The starting design was a lysine-rich, helical minibinder of 89 residues, with its second and third helices laid against a putative pre-16S rRNA nuclease from Eubacteriales.

Target sequence: MIMMSVDYGDVRTGVAFCDKSEVLASPYGVIHESYQPKLVQKLAKIAAEKGAQKIIVGLPVNMDGSYGFRCDACRELGKMLQETSGIEVDYQDERLTTVIAHDFLSANNVKGKKRKEKVDAVSAVLILQSYIDKNK

Starting binder: NKKAKKRFKKAKKITKPLLKEAEKSRKARKQTKKNLTLLWAAYVFENGGFEEKVKEKIKKALRKVDKMEKKEKKKKKKKKKKKKKKKNQ

All structures and binding outcomes here were predicted from models, not measured.

On binder helix 2, Leu38 and Ala42 rested on target Phe104, Trp40 hydrogen-bonded to target Ser26 and the Ala25 backbone, and Phe45 lay between target Pro27 and a neighboring helix. Binder helix 3 covered the target loop carrying Asp19, Ser21, Val23 and Leu24.

Engineered into the starting design, p.Lys33Phe was predicted to loosen binding sharply. Binder Lys33, on helix 2, had formed a salt bridge with target Asp133. With phenylalanine, the binder could not be placed reliably, so there were no new contacts to interpret. An uncharged aromatic ring was probably a poor partner for that acidic spot.

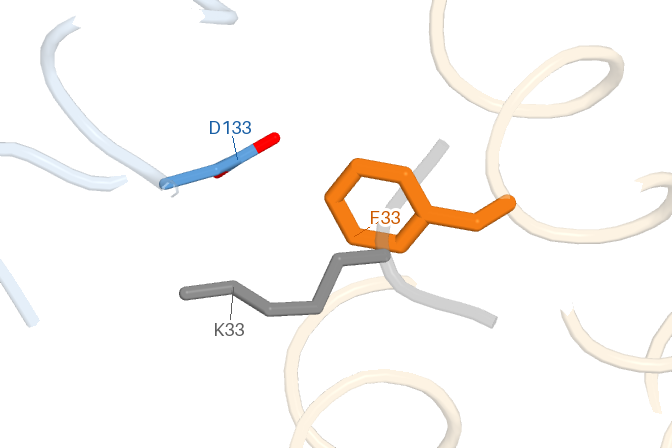
The p.Lys33Phe replacement beside target Asp133, with the old side chain gray, the new one orange and target residues blue. Throughout, dashed lines are the polar contacts of just the one model drawn; some don't hold up in repeat predictions, and the text doesn't count them.

The p.Val44Met form of the binder was modeled to grip the target about as tightly as the start. Valine on helix 2 had touched target Pro27, and methionine reached Ser26 as well. The extra reach brought no evident benefit, and valine stayed.

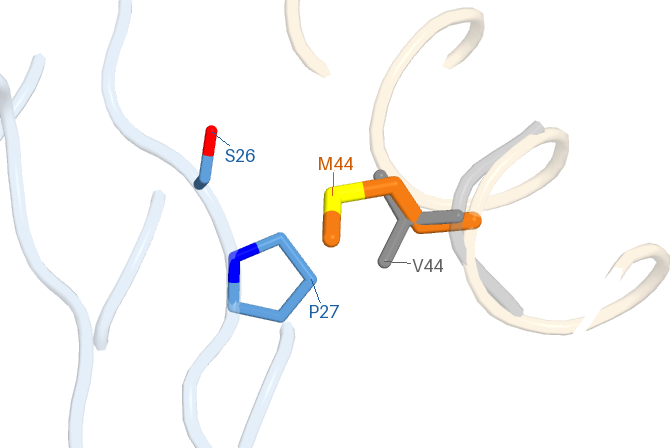
The p.Val44Met replacement with target Ser26 and Pro27.

Our calculations indicated that p.Lys59Tyr strongly disfavored complex formation. From helix 3, lysine had paired with target Asp19, hydrogen-bonded to Ser21 and lain against Val23 and Leu24. The tyrosine variant gave no trustworthy bound arrangement. A rigid, neutral ring presumably could not stand in for a flexible chain with a charged tip.

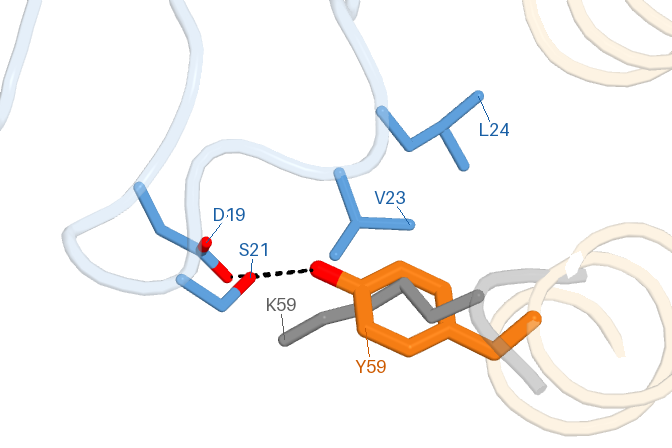
The p.Lys59Tyr replacement with target Asp19, Ser21, Val23 and Leu24.

The flag on p.Thr37Trp was a predicted affinity loss. Threonine on helix 2 had contacted target Gln129, while tryptophan spread onto Leu126, Ser130 and Asp133 too, and binder Ala41 met target Val122 and Val125. However, binder Lys34 left target Ile100, binder Trp40 stopped packing against target Ser26, and binder Lys59 lost its hydrogen bond to target Ser21. The bulky ring seemed to gain its contacts by shifting the rest of the interface.

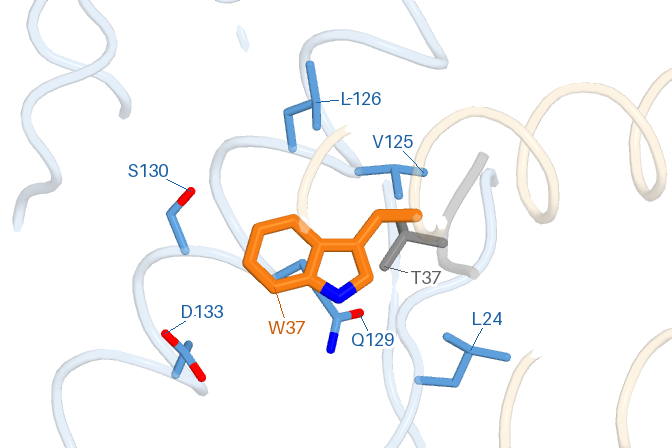
The p.Thr37Trp replacement with target Leu126, Gln129, Ser130 and Asp133.

Built into the still unchanged starting design, p.Phe45Tyr loosened predicted binding. Phenylalanine had sat among target Pro27, Lys118, Ala121 and Val122. Tyrosine hydrogen-bonded to target Glu117 and kept Lys118 and Ala121, but left Pro27 and Val122. Its hydroxyl may have drawn the ring off the nonpolar surface, a cost that a new contact between binder Ala41 and target Val125 did not offset.

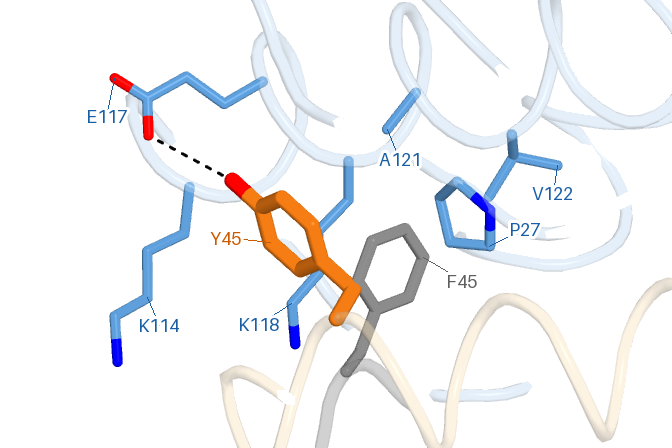
The p.Phe45Tyr replacement with target Pro27, Glu117, Lys118, Ala121 and Val122.

The variant combining p.Thr37Leu and p.Leu62Tyr was computed to hold the target about as tightly as the start. Binder Leu37 added target Val125 and Leu126 to the Gln129 contact. On helix 3, Tyr62 kept target Val23, gave up Leu24 and hydrogen-bonded to Gln129 and Asp133. Meanwhile, binder Asp66 lost its salt bridge to target Lys136 and came near the like charge of target Asp133. Gains and losses may have canceled, and neither replacement was kept.

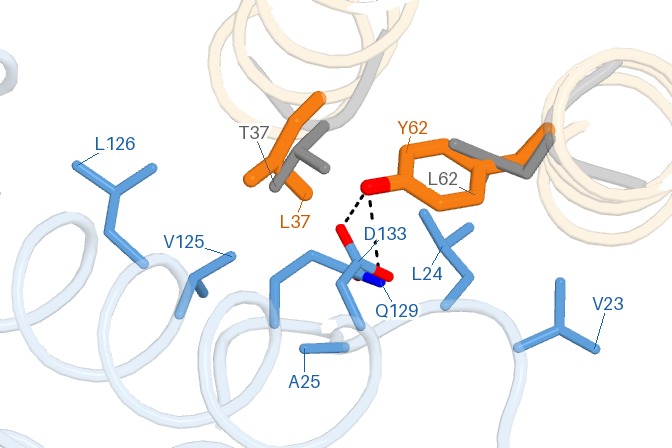
The p.Thr37Leu and p.Leu62Tyr replacements with target Val23, Leu24, Val125, Leu126, Gln129 and Asp133.

By our calculations, p.Leu62Thr was roughly neutral toward complex formation. The smaller threonine retained target Val23 but not Leu24, and binder Lys34 came off target Ile100. Neither lost contact appeared essential, but with nothing gained, leucine remained.

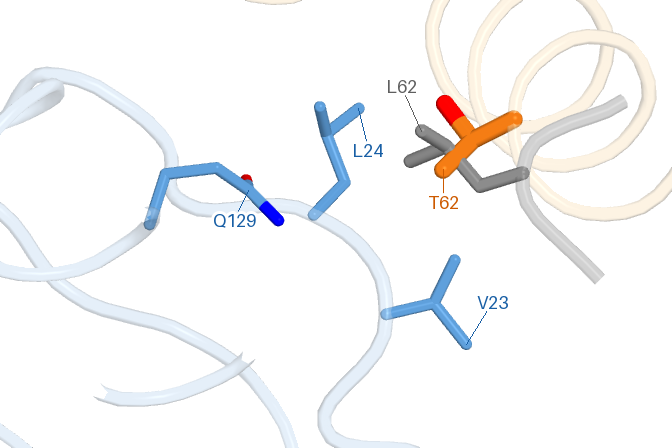
The p.Leu62Thr replacement with target Val23, Leu24 and Gln129.

For p.Leu62Trp, the model flagged a loss of affinity. Tryptophan kept target Val23 and exchanged Leu24 for Gln129, while binder Arg63 lost target Val23 and binder Lys34 lost target Ile100. Threonine had shed the Leu24 and Ile100 contacts without penalty, so the ring's bulk or its effect on binder Arg63 was a likelier cause.

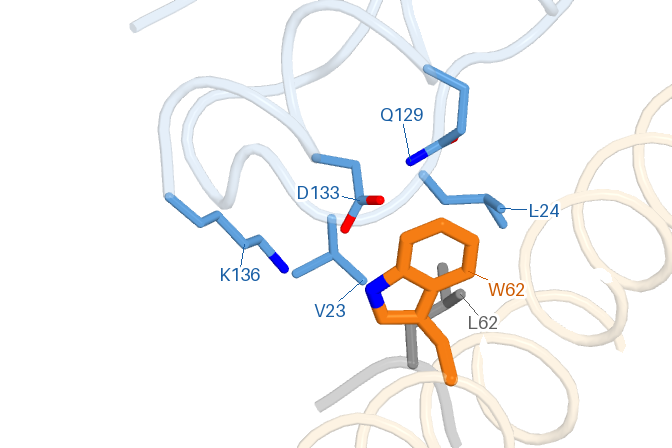
The p.Leu62Trp replacement with target Val23, Leu24 and Gln129.

Introduced into the starting design, p.Lys55His was predicted to tighten binding. Lysine on helix 3 had made a salt bridge with target Asp19, whereas histidine settled against target Leu24. Binder Lys59 already paired with that aspartate, so covering a hydrophobic side chain may have been worth more than an additional charge pair. This variant became the best design so far.

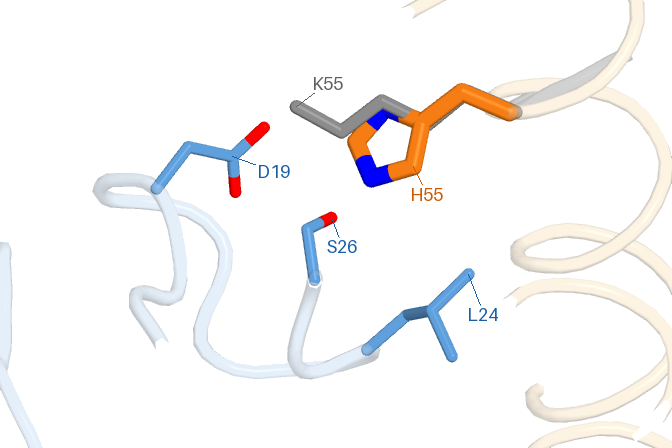
The p.Lys55His replacement with target Asp19, Leu24 and Ser26.

The p.Lys33Arg form of that design gripped the target more tightly in the model. Lysine's salt bridge to target Asp133 gave way to arginine packing against the same residue, and binder Asp66 gained packing with target Lys136. Arginine retained the positive charge and offered a broader, flatter tip, which may have seated this edge better. It was carried forward with His55.

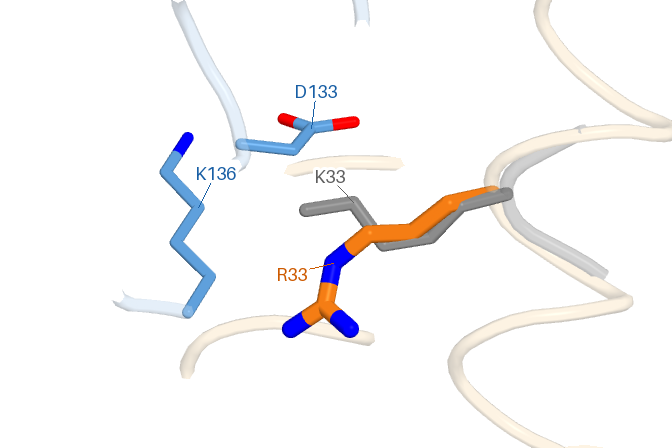
The p.Lys33Arg replacement with target Asp133 and Lys136.

Calculations showed p.Arg33Val disfavoring complex formation relative to the best design so far. Where arginine had rested on target Asp133, valine only grazed it and Gln129, and the salt bridge from binder Asp66 to target Lys136 disappeared. Together with the phenylalanine result, this suggested a need for length and positive charge, and Arg33 stayed.

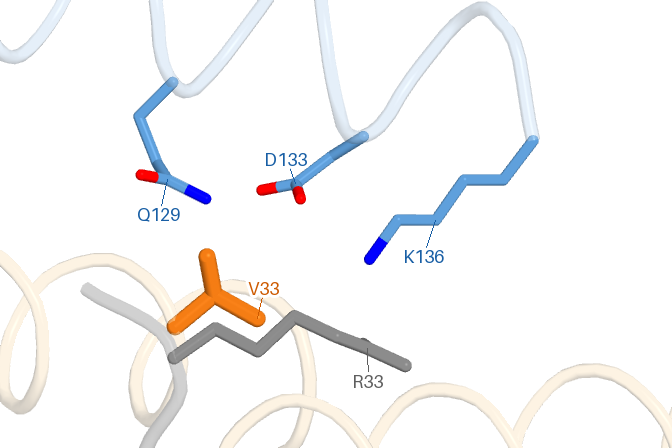
The p.Arg33Val replacement with target Gln129, Asp133 and Lys136.

The p.Lys59Arg variant drew a flag for lower predicted affinity. Arginine preserved the hydrogen bond to target Ser21 and the contacts with Val23 and Leu24, but not the salt bridge to Asp19. Binder Phe50, in a loop, also lost touch with target Ser26. Charge alone seemed insufficient here, and lysine's compact tip probably fitted the target loop better.

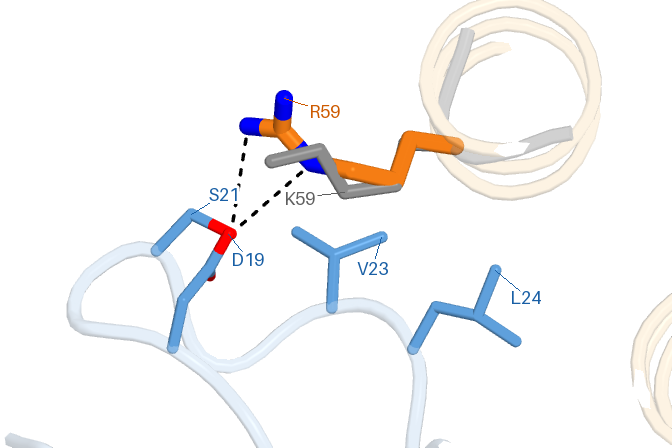
The p.Lys59Arg replacement with target Asp19, Ser21, Val23 and Leu24.

Engineered together into the best design so far, p.Thr37Val and p.Ile58Val loosened modeled binding. Binder Val37 kept target Gln129 and added Leu24, which the shorter Val58 on helix 3 still touched. Binder Arg33 gained a salt bridge to target Asp133, while binder Asp66 lost packing against target Lys136. These contacts did not clearly explain the decline, and the pair was dropped.

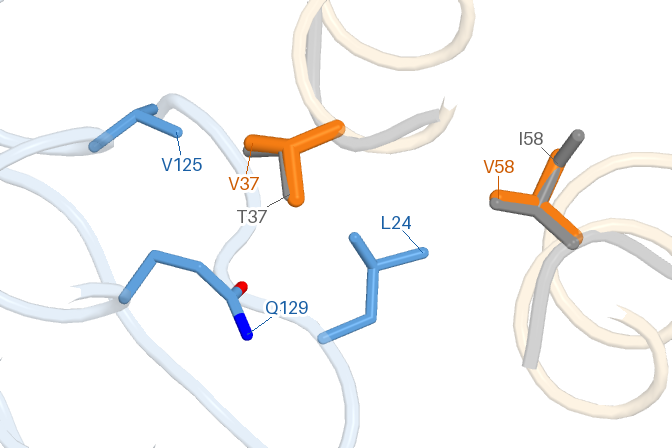
The p.Thr37Val and p.Ile58Val replacements with target Leu24, Val125 and Gln129.

The binder bearing p.Ala41Leu and p.Val44Tyr was predicted to grip the target more tightly. On helix 2, Ala41 had scarcely reached target Pro27, but leucine contacted Pro27, Phe104 and Val125. Tyr44 lay on target Pro27 as valine had. Binder Phe45 traded target Pro27 and Ala121 for Phe104, and binder Trp40 recovered its hydrogen bond to the target Ala25 backbone. Filling a hydrophobic gap was a plausible explanation, although neither replacement was tested alone. Both joined the best design so far.

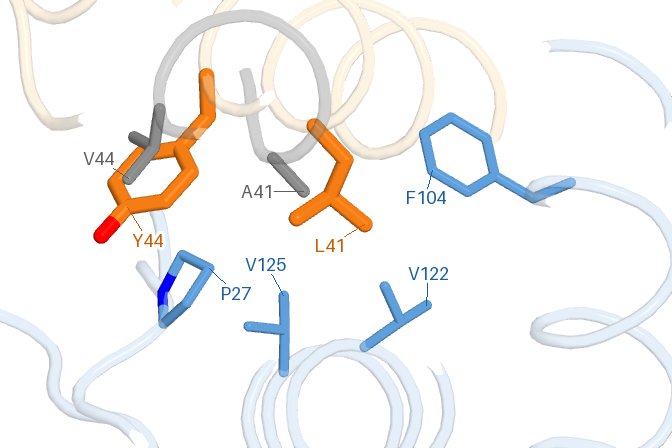
The p.Ala41Leu and p.Val44Tyr replacements with target Pro27, Phe104, Val122 and Val125.

Our calculations rated p.Asp66Asn about neutral toward complex formation. On helix 3, asparagine stayed against target Lys136 but could not form aspartate's salt bridge. Binder Arg26 lost a hydrogen bond to that lysine's backbone, and binder Leu41 picked up target Val122. The charge pair was apparently dispensable or compensated, and the replacement was not adopted.

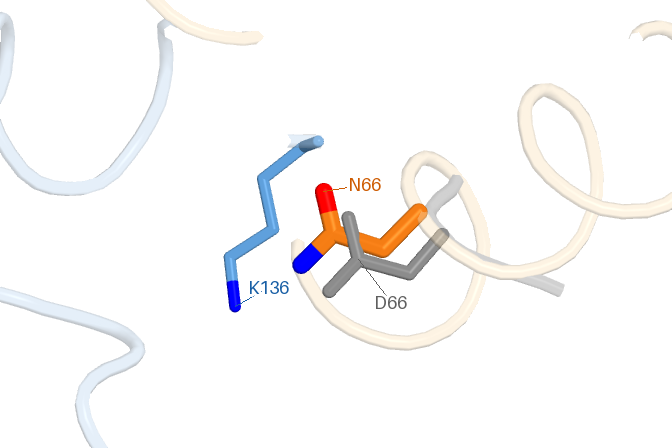
The p.Asp66Asn replacement with target Lys136.

On its own, p.Thr37Val was flagged as making little difference to predicted affinity. Valine touched target Gln129 as the similarly sized threonine had, and binder Leu41 gained target Val122. This hinted that p.Ile58Val had driven the earlier paired loss, though the surrounding design had since changed. Threonine was retained.

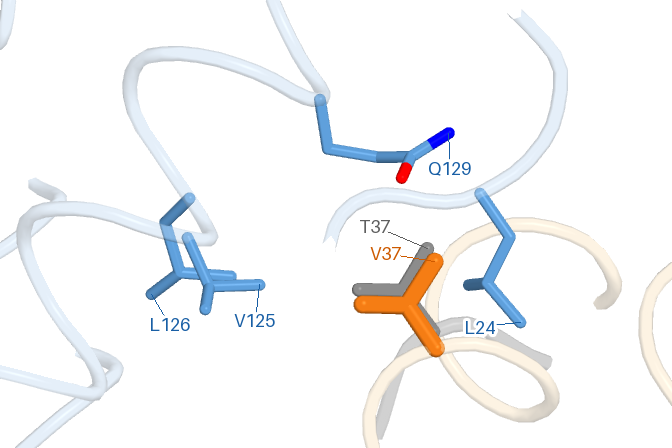
The p.Thr37Val replacement with target Leu24, Val125, Leu126 and Gln129.

The best design overall carried p.Lys33Arg, p.Ala41Leu, p.Val44Tyr and p.Lys55His. It was predicted to bind far better than the start, with a confidently modeled interface.

Final binder: NKKAKKRFKKAKKITKPLLKEAEKSRKARKQTRKNLTLLWLAYYFENGGFEEKVHEKIKKALRKVDKMEKKEKKKKKKKKKKKKKKKNQ

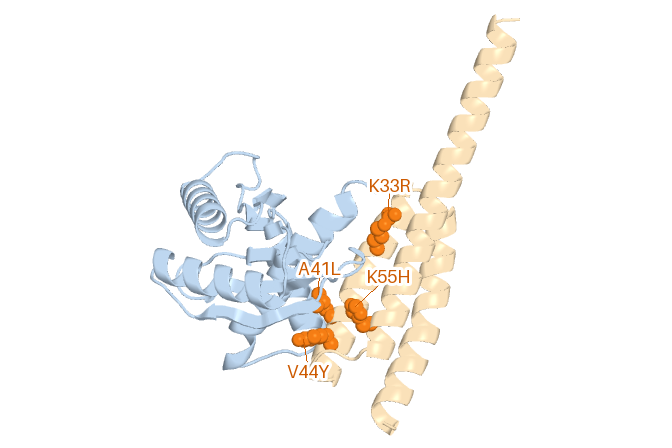
The final complex, with the target pale blue, the binder pale orange and side chains that differ from the start as orange spheres.

Against this target, the predictions favored a nonpolar face on binder helix 2, with Leu38, Leu41, Ala42, Tyr44 and Phe45 covering target Pro27, Phe104, Val122 and Val125, and binder Trp40 hydrogen-bonding to the target strand at Ala25 and Ser26. Binder Leu41 and Tyr44 were supported only as a pair. On helix 3, the preferred arrangement gathered His55, Ile58 and Leu62 around target Leu24, with lysine at binder position 59 reaching target Asp19 and Ser21. Binder position 33 did best with a long, positive side chain, especially arginine, beside target Asp133.

Modest replacements were tolerated at binder positions 37, 44, 62 and 66. The predictions argued against phenylalanine or valine at 33, tryptophan at 37 or 62, tyrosine at 45, tyrosine or arginine at 59 and, less certainly, a shorter side chain at 58.